Interviewer: The target is a STAS/SEC14 domain-containing protein from Pseudoalteromonas.

Target sequence: MCIQSQFLPHGKYSLQIQNGIILIKARGAWNLEGKMSLMDELFSSIKLTNQKYFSMLVDVSEFELGTPDFQALGVIEKTKLIELGLRKTAYVNSVKRNSHIQQIASMQPHSSKYQWRIFNSYYAAQRWLADESLNNLFKLS

Starting nanobody: QVQLVESGGGLVQAGGSLRLSCAASGSTLSLKHVGWYRQAPGKQRELVAAISKHGFTLYADSVKGRFTLSRDNAKNTVYLQMNSLKPEDTAVYYCNVLDGLNYWGQGTQVTVSS

Co-folded model of the target and the binder:
């Protein structure tokens, strides 16, 4: 007897580039396949920025959690992105729910080359990403 | 559904190498993200390495620099080259597509003696 669900969490996302920043909105429940698909698109998008270093703004307000495999890959994923030039990630959470924030925090590596922060608005996130004092630490061109 | 058969396991001394194969029958792997997992006795299955359908690879920190994942679409096979093996790499190794709908195979035993 097969007990597999007909519908598995995949995750939904939108991705765009504005002023050299990769903007992502993540929605719903996520699995490893969804994360790998996002990674494929991220890899292509990084090349299109034509920049040595980049930042991300990730709206997680509608993100409902990922599977254990999704979470386990998170540190590995972020470490790879840092190798590719990621220096700052601003997470936007505009809702009162915080349980997903714990999972997001668990997927962040500790690196002197990388900073991440959580904000309750796009405005605050965008201001932090534009802060030039942090650019001197990473020798951005 | 994809039928996957793991092979290439065995007994090897620490510092040695093994090459694991993940061969698919019937269906093509070229359109799939594929992962290698391992499960030691009494522990949960853990992801070791993953390769996207476009060839992008990710590795767990415990194996990075020692393991290399590749795919040969002509042979419908994904390989895990394991170098500098350590006793803590001892486990049953499984491959699977990452869509969450496929059954696990029987795996292949890797045993690394000190």
């Amino acid at each position: 007897m097969c007990i597999q669900s007909q519908f598995l969490p995949h995750g939904k996302y939108s991705l765009q580039i504005q002023n050299g920043i990769i903007l992502i909105k993540a929605r719903g429940a996520w699995n490893l396949e969804g994360k790998m698909s996002l990674m494929d698109e991220l890899f292509s998008s990084i090349k299109l920025t034509n920049q040595k270093y980049f930042s991300m703004l990730v709206d997680v307000s509608e993100f409902e959690l990922g599977t254990p495999d999704f979470q386990a890959l998170g540190v590995i994923e972020k470490t790879k992105l840092i190798e590719l030039g990621l220096r700052k990630t601003a997470y936007v959470n505009s809702v009162k729910r915080n349980s997903h924030i714990q999972q997001i925090a668990s997927m962040q590596p500790h690196s002197s080359k990388y900073q991440w922060r959580i904000f309750n608005s796009y405005y605050a996130a965008q201001r932090w990403l534009a802060d030039e004092s942090l650019n001197n630490l990473f020798k951005l061109s | 559904q994809v039928q996957l058969v793991e092979s290439g396991g065995g007994l090897v001394q620490a510092g040695g190498s093994l090459r694991l194969s993940c061969a698919a029958s019937g269906s093509t792997l070229s359109l799939k993200h594929v992962g290698w997992y391992r499960q030691a006795p009494g522990k949960q299955r853990e992801l070791v390495a993953a390769i996207s359908k476009h060839g992008f690879t990710l590795y767990a920190d415990s194996v990075k620099g020692r393991f290399t994942l590749s795919r040969d679409n002509a042979k419908n096979t994904v390989y895990l080259q394991m170098n500098s093996l350590k006793p803590e790499d001892t486990a049953v190794y499984y491959c699977n597509v990452l869509d969450g709908l496929n059954y696990w195979g029987q795996g292949t035993q890797v045993t690394v003696s000190s």

Designer: Every structure and binding effect here is predicted by computation, not measured in a laboratory.

Interviewer: Numbering each chain sequentially, the first design makes Ala50Val and His54Lys in the nanobody's CDR2. Ala50 rests against target Met36, and His54 packs and hydrogen-bonds with target Asp40. What is your verdict?

Designer: Favourable; predicted binding goes up, and this becomes the parent sequence. Val50 keeps the Met36 contact, while Lys54 lies against Asp40 with a backbone hydrogen bond. Binder Leu58 gains target Glu77, although binder His33 and Leu101 lose their packing on target Glu33 and Leu8, respectively. A larger hydrophobe plausibly suits methionine, and a positive charge an acidic patch, but this design cannot separate the two.

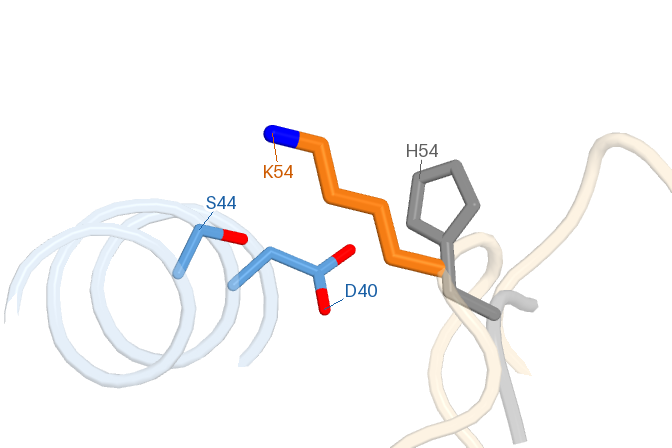
His54Lys beside target Asp40 and Ser44, with the old side chain gray, the new one orange and target residues blue. Only one of the repeated predictions is pictured each time, with dashes for its possible hydrogen bonds; the text counts only contacts that most of the models share.

Interviewer: In CDR3, the backbone of Gly100 hydrogen-bonds to target Glu33. Predict the consequence of Gly100Leu.

Designer: Probably no change in engagement, so the parent stays. Leucine loses that bond and only grazes target Leu8. New contacts elsewhere, including a salt bridge from binder Lys53 to target Glu33, may compensate.

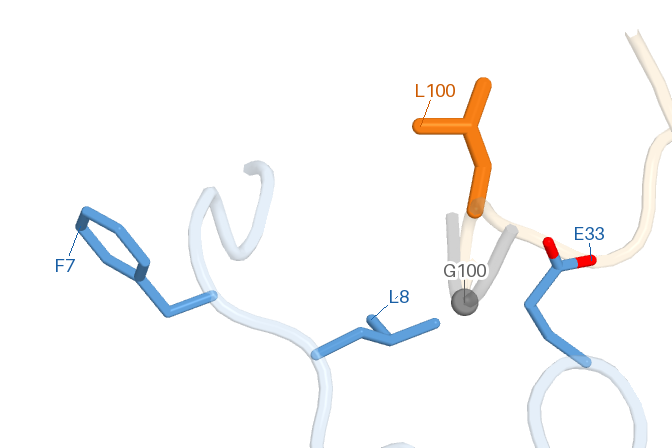
Gly100Leu with target Phe7, Leu8 and Glu33.

Interviewer: Neighbouring Asp99 just brushes target Phe7 and Glu33. True or false: Asp99Thr would favour binding.

Designer: False; predicted binding is essentially unaffected, and the mutation is left behind. Threonine also brushes Glu33, and binder His33 regains its packing there. The negative charge seems dispensable at this edge.

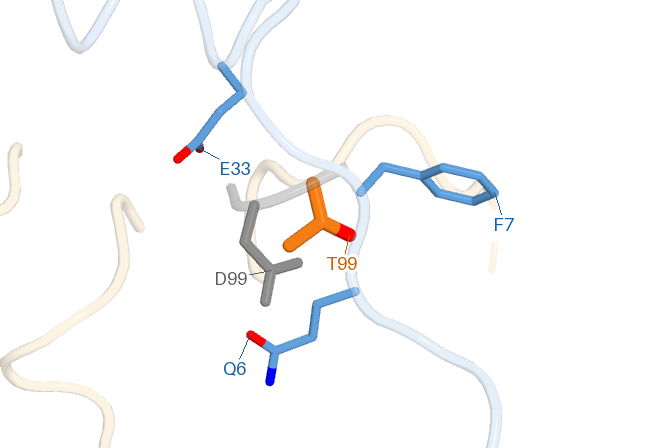
Asp99Thr with target Gln6, Phe7 and Glu33.

Interviewer: Ile51, in CDR2, has only a glancing contact with target Met36. Should Ile51Phe be considered a gain-of-binding variant?

Designer: No, it is predicted to lose heavily and is dropped. No reliable bound arrangement emerges. Position 51 usually points into a nanobody's core, so an aromatic ring may disturb the support for CDR2.

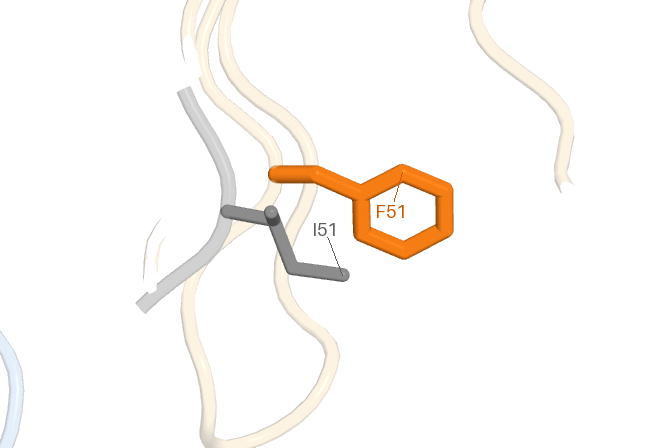
Ile51Phe, with no target residue close enough to be drawn.

Interviewer: Lys54 lies against target Asp40, bonding through the backbone. Is the reversion Lys54His harmful or helpful?

Designer: Very harmful, the prediction suggests, so lysine stays. Histidine still packs and hydrogen-bonds with Asp40, but binder His33 loses its bond to target Ser37, and binder Leu58 leaves target Leu73. With Val50 held constant, lysine clearly matters, perhaps because its charge suits this acidic helix better than a mostly neutral ring.

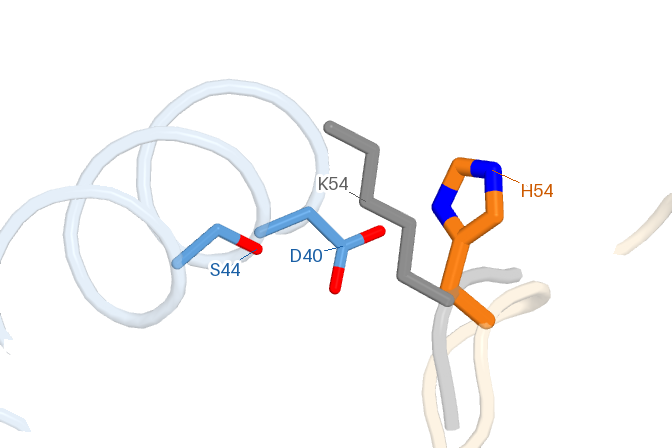
Lys54His with target Asp40 and Ser44.

Interviewer: Lys53, also in CDR2, hardly reaches target Asp40. Is Lys53Tyr likely to strengthen binding?

Designer: No, it is expected to weaken it and is not kept. Tyrosine is equally distant, and hydrogen bonds vanish from binder His33 to target Ser37 and from binder Lys54 to Asp40. The ring may shift the loop, or the lost charge may matter.

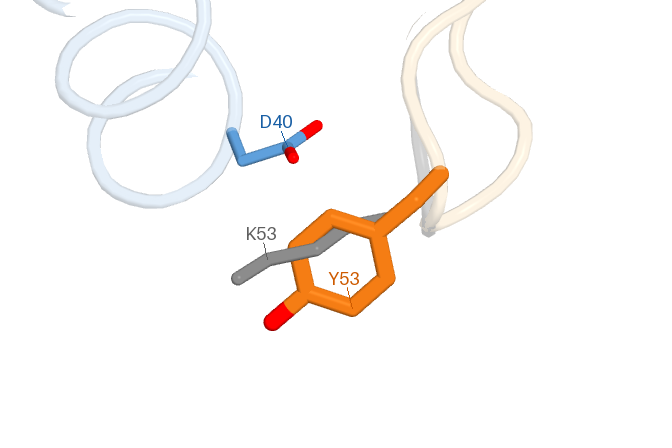
Lys53Tyr with target Asp40.

Interviewer: Phe56 in CDR2 sits against target Asp40, Phe43 and Lys47. What verdict would you give Phe56Tyr?

Designer: Favourable; computed binding rises, giving a new parent sequence. The ring still meets Asp40 and Phe43, and exchanges the Lys47 contact for a hydrogen bond to target Ser44. Binder Lys54 also forms a salt bridge with target Glu41. Tyrosine seems to suit a spot where hydrophobic and polar surfaces meet.

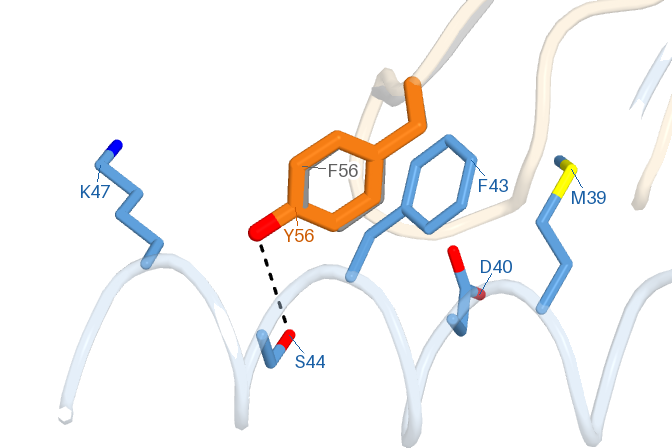
Phe56Tyr with target Met39, Asp40, Phe43, Ser44 and Lys47.

Interviewer: Leu58, at the end of CDR2, nestles among target Met39, Phe43, Leu73, Ile76, Glu77 and Lys80. What does Leu58Ile do to engagement?

Designer: Probably much weaker engagement, so leucine remains. Isoleucine touches the same residues, but binder His33 loses its bond to target Ser37, and binder Tyr56 comes away from target Asp40. Branching nearer the backbone may seat the nanobody differently in this largely hydrophobic pocket.

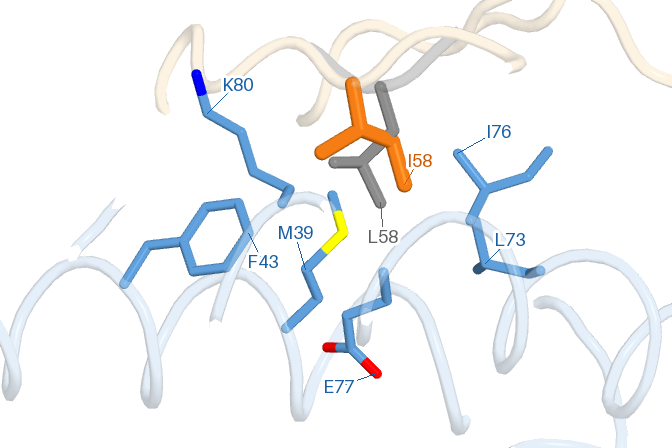
Leu58Ile with target Met39, Phe43, Leu73, Ile76, Glu77 and Lys80.

Interviewer: His33 in CDR1 packs against target Met36 and hydrogen-bonds to Ser37, while Ile51 skims that methionine. True or false: His33Met with Ile51Tyr would favour binding.

Designer: False; the pair is predicted to disfavour it strongly and is discarded. No dependable complex is found. Methionine cannot replace histidine's hydrogen bonding well, but an aromatic at 51 was already costly alone, so the share due to His33Met is unknown.

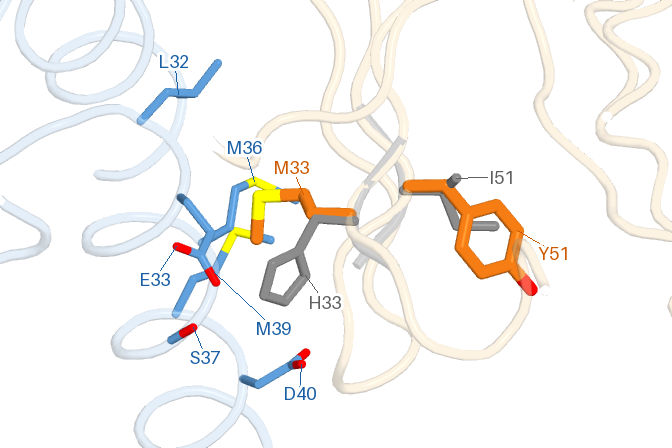
His33Met and Ile51Tyr laid onto the earlier design's pose, with target Leu32, Glu33, Met36, Ser37, Met39 and Asp40.

Interviewer: In the current parent, Gly100 only grazes target Leu8. Does Gly100Met gain binding?

Designer: No, it loses predicted binding, and glycine stays. Methionine finds no lasting partner. Binder His33 and Lys53 actually gain contacts with target Glu33, so the contacts do not explain the decline.

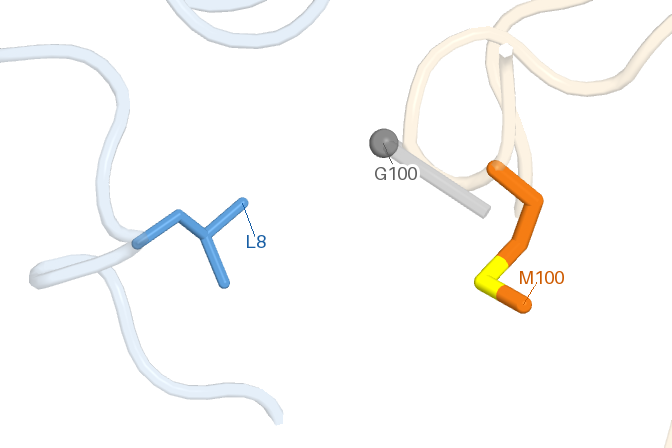
Gly100Met with target Leu8.

Interviewer: Tyr56 packs against target Asp40 and Phe43 and bonds to Ser44, and Leu58 fills the pocket between target Met39 and Ile76. Is Tyr56Arg with Leu58Val harmful or helpful?

Designer: Very harmful, by prediction, and neither mutation is kept. There is no trustworthy binding geometry. Arginine removes the aromatic ring, and valine is shorter than leucine and branches early like isoleucine; either could be responsible.

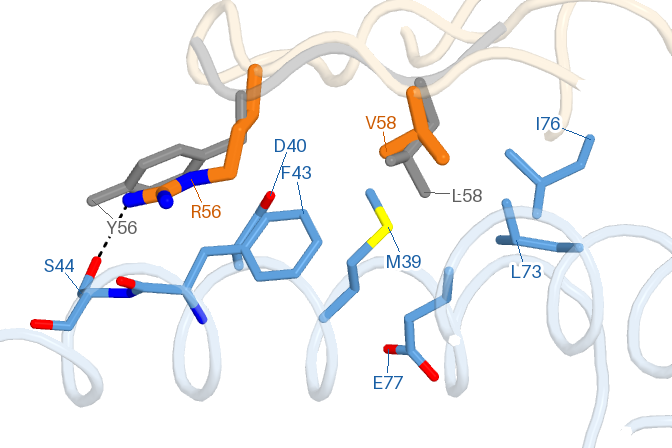
Tyr56Arg and Leu58Val with target Met39, Asp40, Phe43, Ser44, Leu73, Ile76 and Glu77.

Interviewer: Leu98 in CDR3 leans on target Leu32 and Met36. Is Leu98Ile likely to strengthen binding?

Designer: Yes, the prediction says it is, and this becomes the parent sequence. Isoleucine keeps both contacts and adds packing against target Glu33. Its shape may fit this end of the helix more closely. The same swap was costly at 58, so the preferred branching depends on the site.

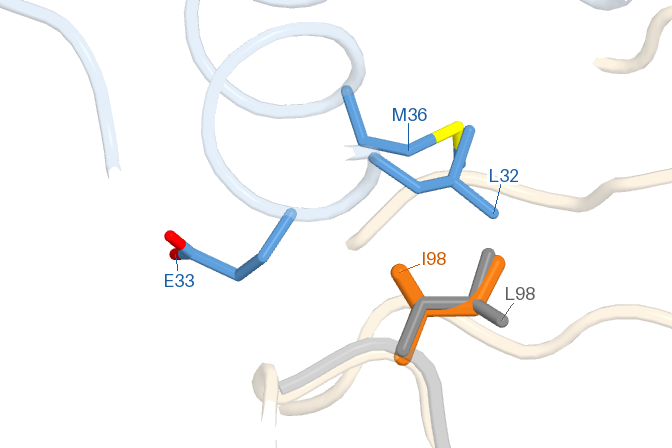
Leu98Ile with target Leu32, Glu33 and Met36.

Interviewer: Gly100 now lightly touches target Leu8, Asn31 and Glu33. Your verdict on Gly100Arg?

Designer: Neutral; modelled binding is about flat, and the parent stands. Arginine makes no persistent contact. Binder Asp99 gains packing and a hydrogen bond with target Asn31, and binder His33 meets target Glu33, while framework Leu47 loses target Leu73. These shifts may cancel.

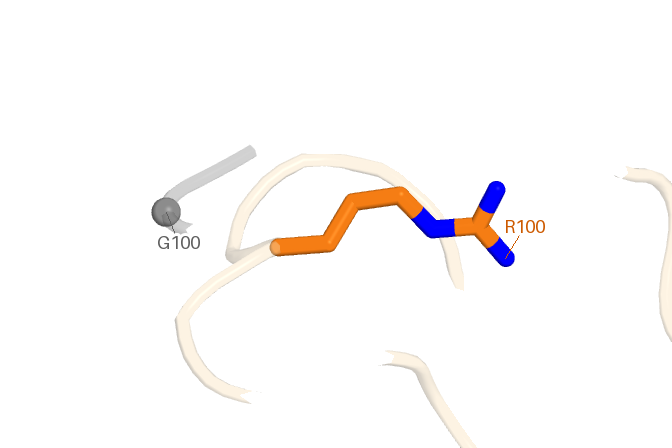
Gly100Arg, with the old binder laid onto the new pose and no target residue close enough to be drawn.

Interviewer: Lys32 in CDR1 has no stable target contact, and Asp99 just brushes target Glu33. Predict the consequence of Lys32Phe with Asp99Ser.

Designer: Probably weaker engagement, so both are set aside. Phenylalanine finds no partner either, and serine still brushes Glu33. The contacts offer no explanation, and neither mutation can be singled out.

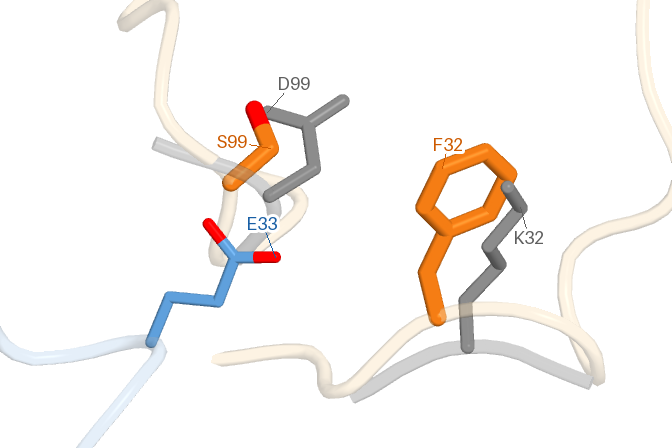
Lys32Phe and Asp99Ser with target Glu33.

Interviewer: Asp99 keeps that faint contact with target Glu33. True or false: Asp99Tyr would favour binding.

Designer: False; predicted binding falls sharply, and aspartate stays. Tyrosine skims target Gln6, Phe7, Leu8 and Glu33 without settling, and binder Lys54 loses its salt bridge to target Glu41. Since threonine was tolerated, bulk is a likelier cause than lost charge.

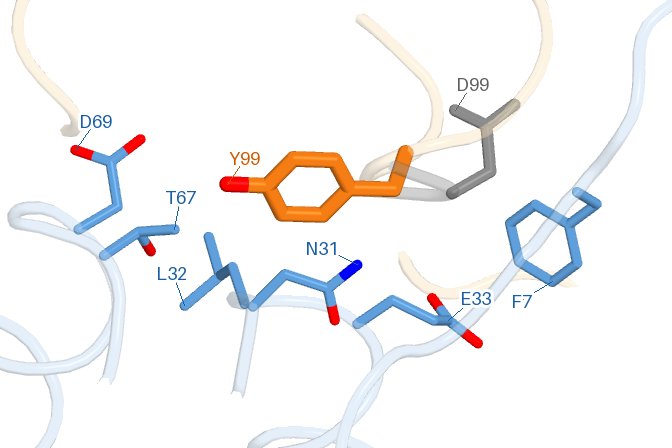
Asp99Tyr with target Phe7, Asn31, Leu32, Glu33, Thr67 and Asp69.

Interviewer: Which design is best overall?

Designer: The one carrying Ala50Val, His54Lys, Phe56Tyr and Leu98Ile. It is predicted to bind far better than the start, with a confidently modelled interface.

Final sequence: QVQLVESGGGLVQAGGSLRLSCAASGSTLSLKHVGWYRQAPGKQRELVAVISKKGYTLYADSVKGRFTLSRDNAKNTVYLQMNSLKPEDTAVYYCNVIDGLNYWGQGTQVTVSS

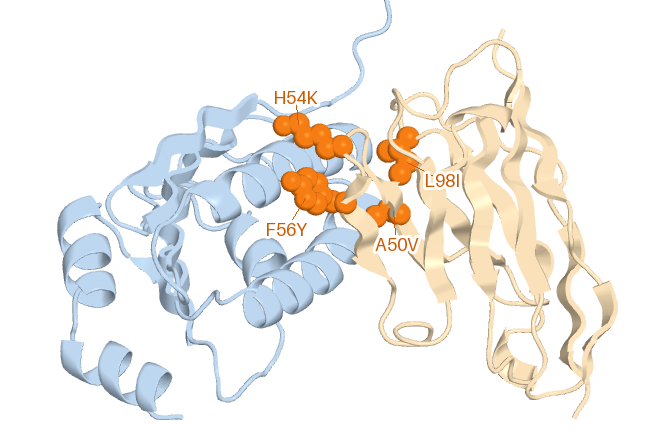
The whole final complex, with the target pale blue, the binder pale orange and side chains that differ from the start as orange spheres.

Interviewer: What does this target want from a binder?

Designer: The predictions favour a mainly CDR2 grip on the target's helical face. Binder Leu58 fills the pocket around target Met39, Phe43, Leu73 and Ile76, where even isoleucine fares badly. Binder Val50 and Ile98 supply aliphatic packing around target Met36, though valine's own benefit is unproven.

The polar patch favours a positive lysine at binder position 54, reaching target Asp40, Glu41 and Ser44, and a hydrogen-bonding aromatic, tyrosine, at 56. The model also pairs binder His33 with target Ser37, Ser52 with target Asp40, and framework Leu47 and Lys64 with target Leu73 and Glu83.

The predictions argue against aromatics at binder positions 51, 53 and 99, and against histidine at 54, while the larger side chains tried at 100 bring no benefit. They favour refining shape and polarity where the binder already meets the target over adding bulk at the edges.